# Refining a minibinder against phosphoribosylpyrophosphate synthetase

The target was a Bacteroidota protein annotated as phosphoribosylpyrophosphate synthetase, possibly a single domain of it.

Target sequence: MKNYNSLNDALKDLRQRGYTANFKTQKVCLYCGDLDMRLDPQDFNVDESYRFPENINGVSCLLLAITSSGGLKGTLLDDYNTGPANINEAMMEKLNAHIQHAISG

The starting design was an 84-residue minibinder: MRKIIKEIMAAFSKRPKPRNPSLNFETAKKVKKVLDEKKGNLRLAIEEVRKLKEKEVAKIKDPFDREIAELLFDDAIEVLKKNL

Predicted starting complex, target first:
């Protein structure tokens, strides 16, 4: 487990460790815009998670390092400042513990 | 076809890990760009990816990564051929 002083330090180190794709959360999957590729919940795992302060509401910014079963590695950055994303049950099962910590922190 | 890039990444994942951690992702992006430019015409994309392989592999200084890149482009070409 690593300790990063800032979001930028975390992103730099994760990129050097192969987490080079950028993911966004969708209702049923993760989406990589650069490849127009979708990862179903069974096709990825969260390897690492980190929280950083990002806004005045006290809600942490969540940074996840993710590896797909097909070998694509990347990051998911989300602030969740209004609550959990609108995601289905399968996505929640993969992300829930990490989302809950970000919201509560 | 959406699954073509997934098949390419799956093929890449069976190769040894490159020393450049971006190699697989960047190679896939370049192949996707060719597919977009050729509007999904796989025969034209295959020919363009062959040209791209020669240009991009020549840029790689690390001989270990150069060998991996050759395999990655060949994997991509084989996936495109299977989807003809």
């Amino acid at each position: 487990m690593k300790n990063y002083n800032s979001l930028n330090d975390a992103l730099k180190d994760l990129r050097q460790r192969g987490y080079t794709a950028n993911f966004k959360t969708q209702k049923v999957c993760l989406y990589c815009g650069d490849l127009d590729m979708r990862l179903d919940p069974q096709d990825f795992n969260v390897d690492e998670s980190y929280r950083f302060p990002e806004n005045i509401n006290g809600v942490s910014c969540l940074l996840l390092a993710i590896t797909s079963s097909g070998g694509l590695k990347g990051t998911l950055l989300d602030d969740y400042n209004t609550g959990p994303a609108n995601i289905n049950e399968a996505m929640m099962e993969k992300l829930n513990a990490h989302i809950q910590h970000a919201i509560s922190g | 076809m959406r699954k073509i890039i997934k098949e390419i990444m799956a093929a890449f994942s069976k190769r040894p890990k490159p020393r450049n951690p971006s190699l697989n992702f960047e190679t896939a992006k370049k192949v996707k760009k060719v597919l977009d430019e050729k509007k999904g015409n796989l025969r034209l994309a295959i020919e363009e990816v062959r040209k791209l392989k020669e240009k991009e592999v020549a840029k790689i200084k690390d001989p270990f990564d150069r060998e991996i890149a050759e395999l990655l482009f060949d994997d991509a070409i084989e996936v495109l051929k299977k989807n003809l």

The target's site included helical residues (Arg15 to Arg17, Asp34, Leu35), strand residues (Asp36, Met37, Gly71, Leu72) and loop residues (Gly18, Thr20, Ala21, Gly70). Each variant carried one replacement in the binder and was compared with the template, the best design up to that point. All structures and binding outcomes were computed, not measured.

## 1. Ala28 in helix 2

On a quick pass, isoleucine in place of Ala28 was predicted to hurt binding. Both side chains packed on the target's Leu35, but the binder's Ile5 lost its hold on that leucine, and its Lys6 lost a hydrogen bond to the backbone of target Arg38. The branched side chain may have crowded helix 1 away.

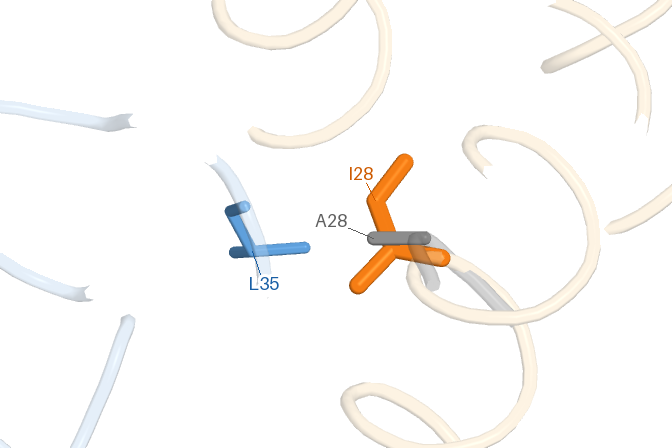
Isoleucine (orange) in place of Ala28 (gray), with the target's Leu35 (blue). The close-ups each come from a single predicted structure, whose polar contacts are dashed; the description keeps to bonds found in a majority of the models.

## 2. Arg2 near the N-terminus

The variant with lysine in place of Arg2 kept its predicted affinity. Lysine preserved the salt bridge to the target's Asp36 and avoided a close approach to its like-charged Arg38. The binder's Met9, however, slipped off target Met37, perhaps offsetting that relief. The template stayed.

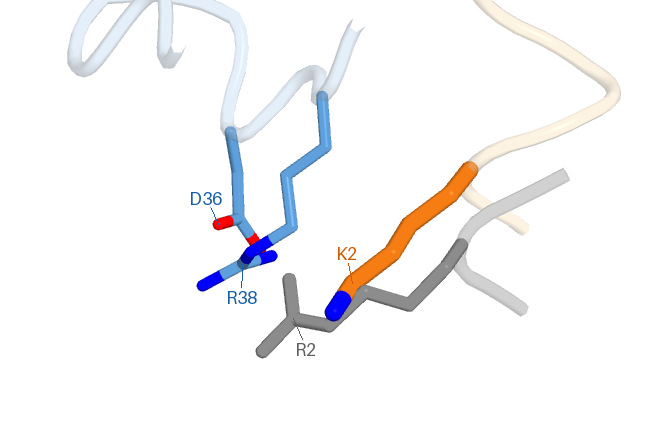
Lysine in place of Arg2, with the target's Asp36 and Arg38.

## 3. Ser22 in helix 2

Lysine in place of Ser22 led to a predicted affinity loss. Serine had only grazed the target's Thr20, and the lysine could not be placed reliably. Repulsion from the target's nearby Arg15 was a plausible but unconfirmed cause.

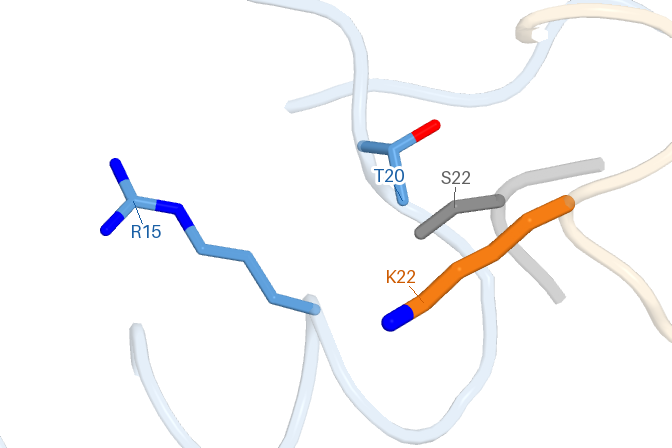
Lysine in place of Ser22, with the target's Arg15 and Thr20.

## 4. Phe25 in helix 2

Methionine in place of Phe25 seemed binding-neutral in the model. The ring had covered the target's Thr20, Ala21, Cys32, Asp34 and Leu35; the slimmer methionine gave up Thr20 and Cys32. Meanwhile, the binder's Met9 traded target Leu72 for Leu35. The aromatic ring appeared dispensable, but the template kept it.

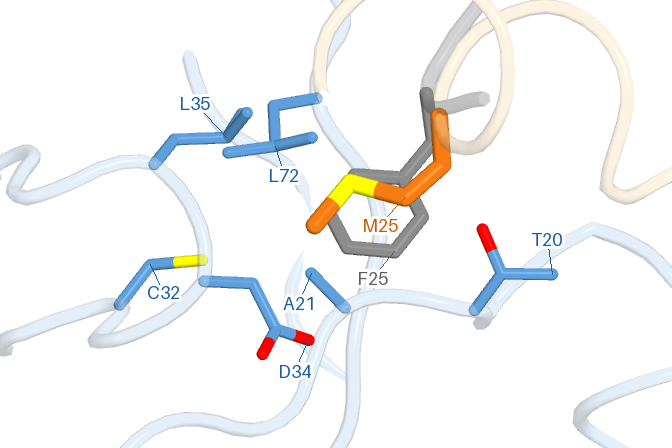
Methionine in place of Phe25, with the target's Thr20, Ala21, Cys32, Asp34 and Leu35.

## 5. Ala28 in helix 2

The variant with methionine in place of Ala28 lost predicted affinity. Like alanine, methionine met the target's Leu35, but binder Ile5 came off that residue, and binder Lys6 lost both its packing on target Met37 and its backbone bond to target Arg38. With flexible and branched replacements alike disturbing helix 1, size was the likely problem.

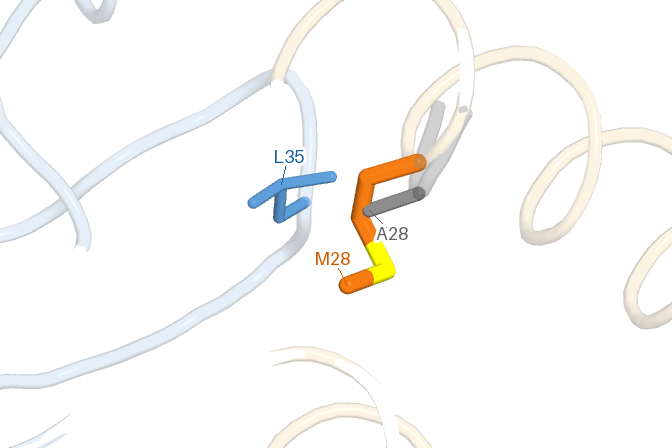
Methionine in place of Ala28, with the target's Leu35.

## 6. Ser22 in helix 2

Glutamate in place of Ser22 brought a predicted affinity gain. Where serine had merely brushed the target's Thr20, glutamate packed against it and formed a salt bridge with the target's Arg15. Charge complementarity would explain both this result and the earlier one with lysine. Although binder Met9 lost contact with target Leu72, this variant became the template.

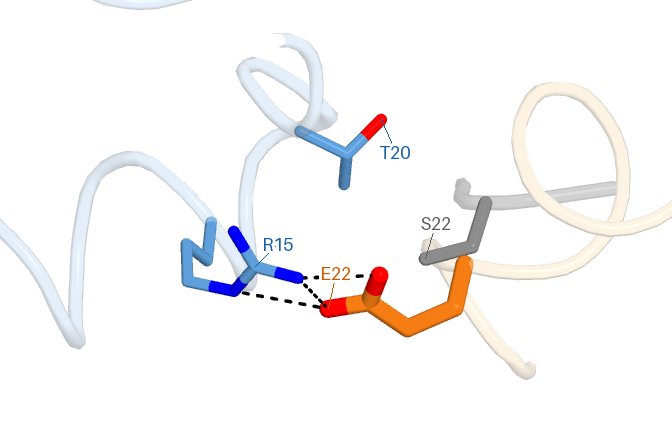
Glutamate in place of Ser22, with the target's Arg15 and Thr20.

## 7. Ala10 in helix 1

A quick look at threonine in place of Ala10 showed little change in predicted binding. Both residues only skimmed the target's Gly70, and the added hydroxyl found no partner on the target. Alanine stayed.

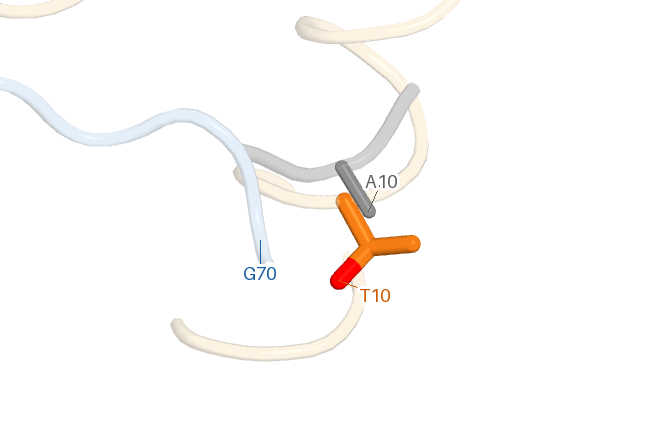
Threonine in place of Ala10, with the target's Gly70.

## 8. Phe25 in helix 2

The variant with methionine in place of Phe25, now made alongside Glu22, gained predicted affinity. Methionine retained the target's Thr20, Ala21 and Leu35 while releasing Cys32 and Asp34, and the binder's Ser13 settled against target Gly71. The flexible side chain may have let the binder seat more closely.

This variant became the template. The same replacement had been neutral with Ser22, so a replacement's value could depend on its neighbors.

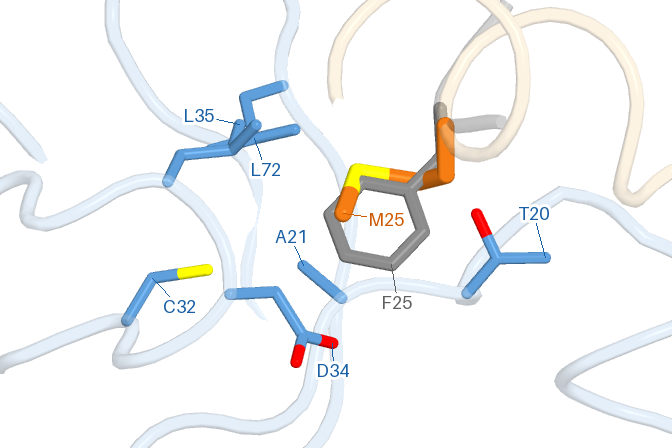
Methionine in place of Phe25, with the target's Thr20, Ala21, Cys32, Asp34 and Leu35.

## 9. Met9 in helix 1

Histidine in place of Met9 resulted in a predicted affinity loss. Methionine had packed on the target's Leu35, whereas histidine lay against its Leu72, and binder Ala28 picked up a Leu35 contact. A rigid, polar ring probably suited this greasy patch less well than a pliable, nonpolar chain.

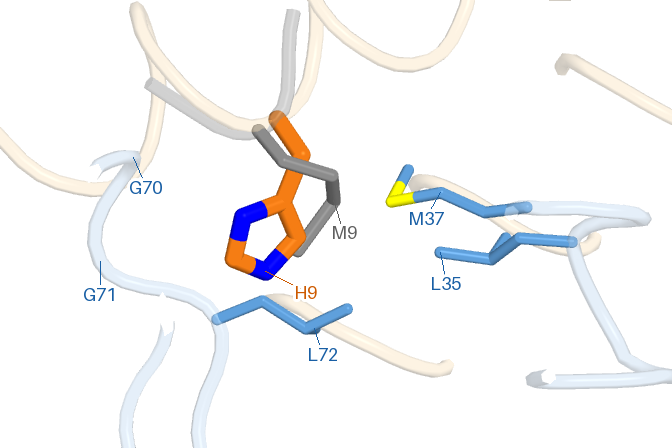
Histidine in place of Met9, with the target's Leu35, Met37 and Leu72.

## 10. Lys6 in helix 1

Proline in place of Lys6 seemed to help binding in the model. It kept the packing on the target's Met37 but gave up lysine's hydrogen bond to the backbone of target Arg38. The binder's Arg2 also no longer sat close to that arginine.

Less charge repulsion may have outweighed the lost bond, and proline is often tolerated near the start of a helix. This variant became the template.

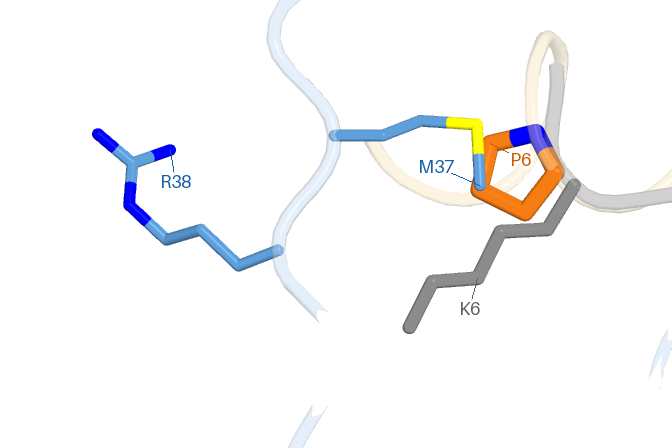
Proline in place of Lys6, with the target's Met37 and Arg38.

## 11. Lys30 in helix 2

The variant with arginine in place of Lys30 held its predicted affinity. Neither side chain made lasting contact with the target, and the charge was conserved. Lysine was retained.

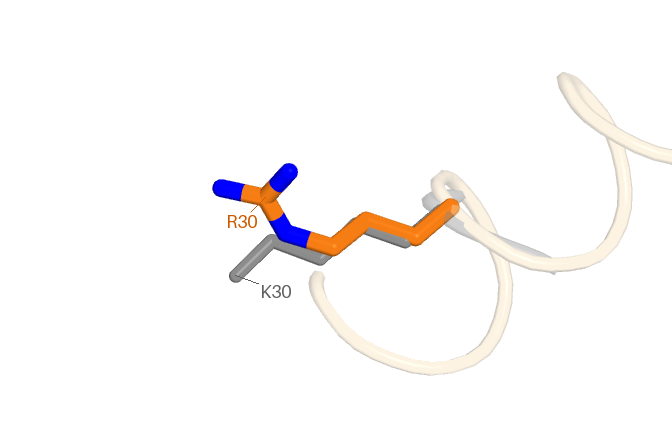
Arginine in place of Lys30, with no target residue close enough to draw.

## 12. Lys17 in the loop after helix 1

Proline in place of Lys17 left predicted affinity at parity. Lysine had lightly touched the target's Gln16 and Arg17, while proline had no stable contact. Those touches apparently mattered little, and the template was unchanged.

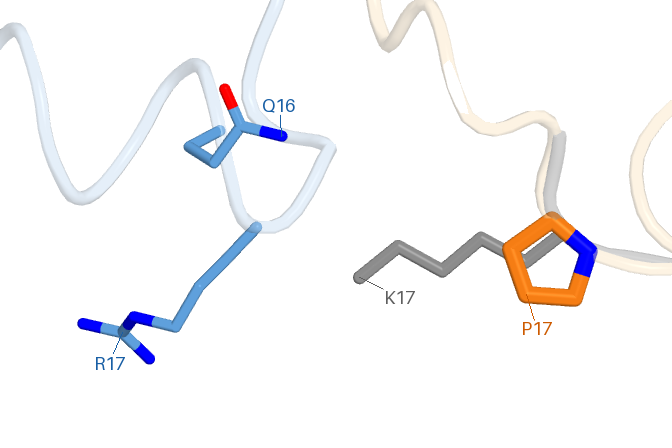
Proline in place of Lys17, with the target's Gln16 and Arg17.

## 13. Ile68 in helix 4

On a quick pass, leucine in place of Ile68 was predicted to be binding-neutral. Both hydrophobic isomers lay away from the target, so isoleucine stayed with no interface contact at stake.

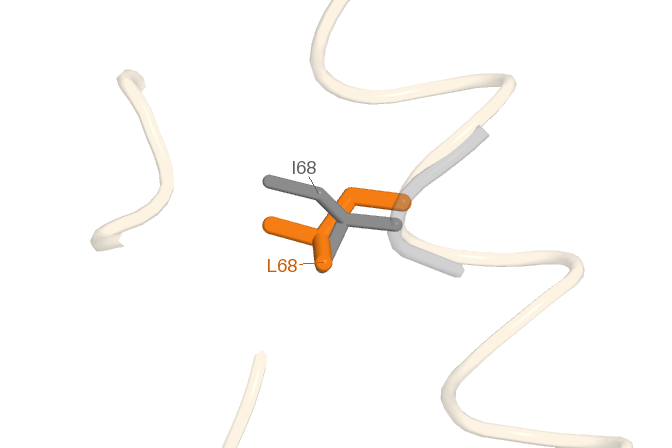
Leucine in place of Ile68, with no target residue close enough to draw.

## 14. Phe64 in helix 4

The variant with tyrosine in place of Phe64 maintained its predicted affinity. Neither ring engaged the target, even with tyrosine's extra hydroxyl. The replacement was not carried forward.

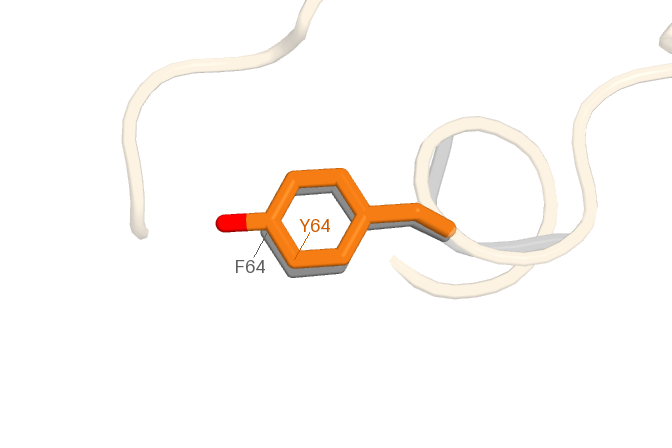
Tyrosine in place of Phe64, with no target residue close enough to draw.

## 15. Lys82 in helix 4

Arginine in place of Lys82 gave about the same predicted affinity. This exchanged one positive charge for another near the C-terminus, where neither reached the target. The template stood.

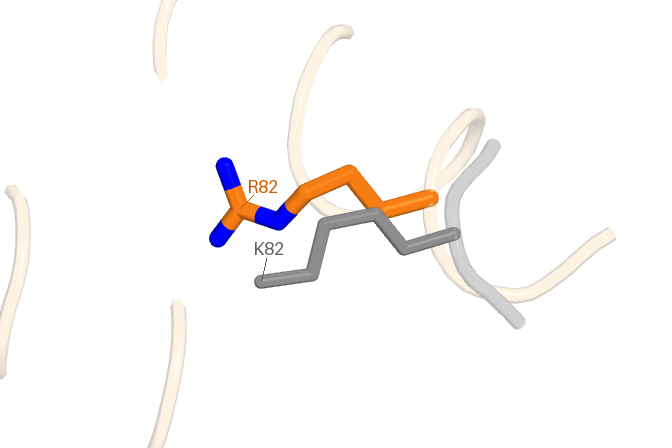
Arginine in place of Lys82, with no target residue close enough to draw.

## 16. Arg19 in the loop after helix 1

Serine in place of Arg19 seemed to leave modelled binding where it was. Both residues just grazed the target's Gln16, suggesting that neither length nor charge contributed much here. Arginine remained.

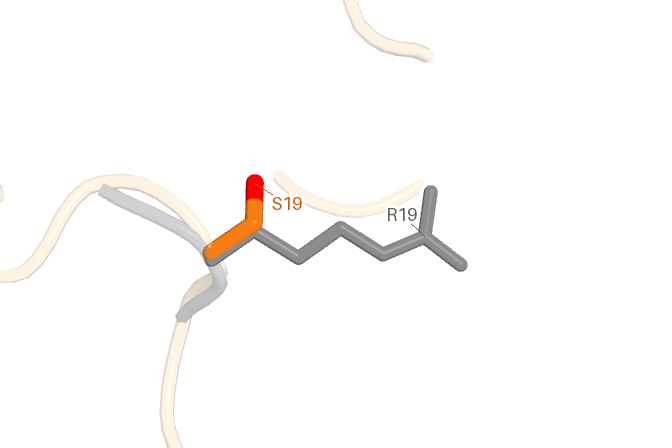
Serine in place of Arg19, with the target's Gln16.

## 17. Pro6 in helix 1

The variant with phenylalanine in place of Pro6 lost predicted affinity. The ring kept proline's contact with the target's Met37 and added its Leu39 and Gly70, while binder Ala10 also packed on Gly70. These extra contacts did not explain the loss, and proline stayed.

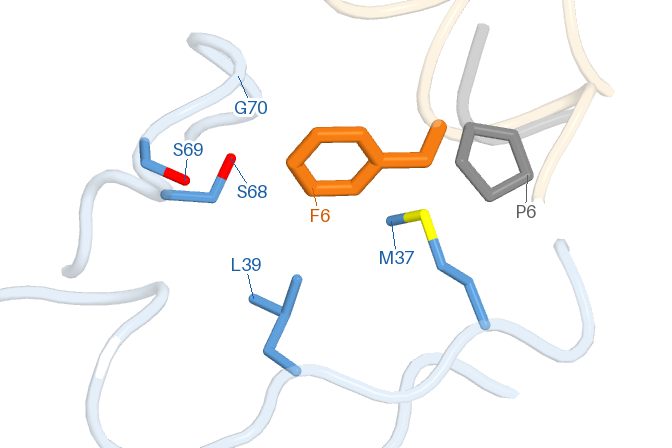
Phenylalanine in place of Pro6, with the target's Met37, Leu39 and Gly70.

## 18. Pro6 in helix 1

Tyrosine in place of Pro6 produced a predicted affinity loss. It made the same packing contacts as phenylalanine, plus hydrogen bonds to the target's Ser69 and Gly70 backbone, and binder Ala10 again met Gly70. Both rings may have been too bulky for a good fit, or lacked proline's backbone constraint. More contacts did not make a better design.

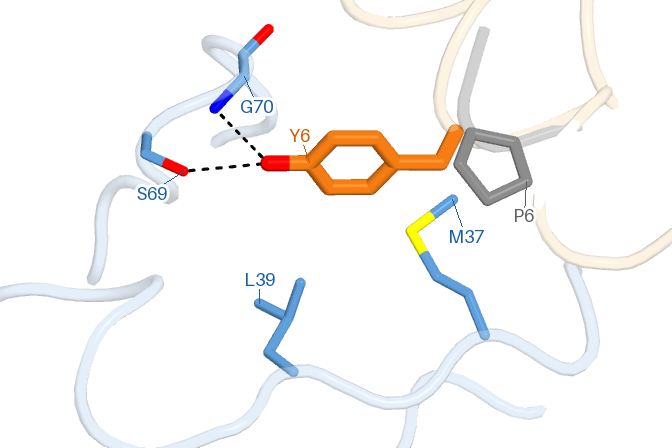
Tyrosine in place of Pro6, with the target's Met37, Leu39, Ser69 and Gly70.

## 19. Glu22 in helix 2

Lysine in place of Glu22 was predicted to hurt binding severely. The salt bridge to the target's Arg15 vanished, and packing on its Thr20 dwindled to a touch. Binder Ser13 and Pro21 lost target Gly71 and Arg15, respectively, though binder Met25 gained target Asp34. The charge reversal probably turned attraction into repulsion, and glutamate was kept.

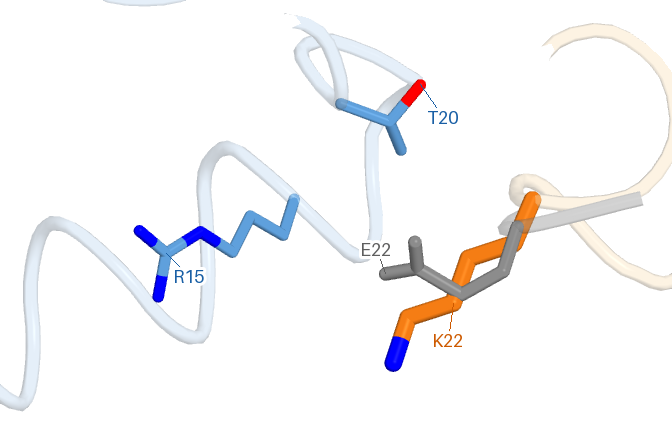
Lysine in place of Glu22, with the target's Arg15 and Thr20.

## The final design

The best design was variant 10: MRKIIPEIMAAFSKRPKPRNPELNMETAKKVKKVLDEKKGNLRLAIEEVRKLKEKEVAKIKDPFDREIAELLFDDAIEVLKKNL

It carried proline in place of Lys6, glutamate in place of Ser22 and methionine in place of Phe25. Its predicted binding was far better than the starting design's, and its interface was modelled with confidence.

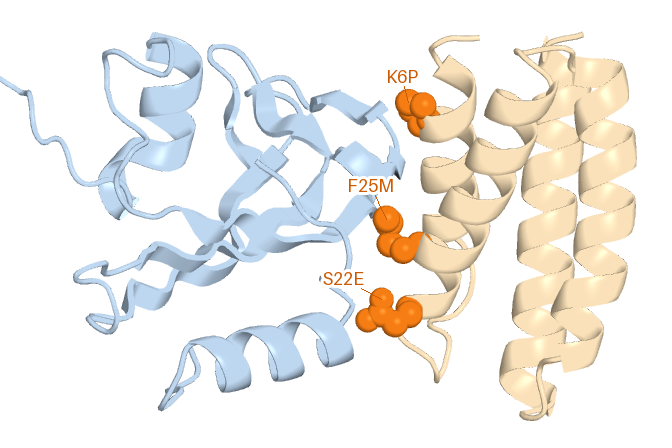
The final complex, with the target in pale blue, the binder in pale orange and the side chains that differ from the start as orange spheres.

## What the target wanted from a binder

The predictions favored a negative charge at binder position 22, paired with the target's Arg15 and resting on its Thr20. They also favored nonpolar cover for the target's Leu35 and Met37, supplied by binder Ile5, Pro6, Met9 and Met25. Methionine at 25 surpassed phenylalanine only once Glu22 was present.

Around this center, binder Ser13 hydrogen-bonded to the backbone of target Gly70 and packed on Gly71, and binder Pro21 lay against target Arg15 and Gln16. Binder Lys29 packed on target Asp34, and binder Lys32 on target Leu35 and Asp36.

The predictions disfavored lysine at binder position 22, aromatic rings in place of Pro6, histidine at 9 and bulky replacements for Ala28. The replacements tried at the rim or away from the interface made little difference.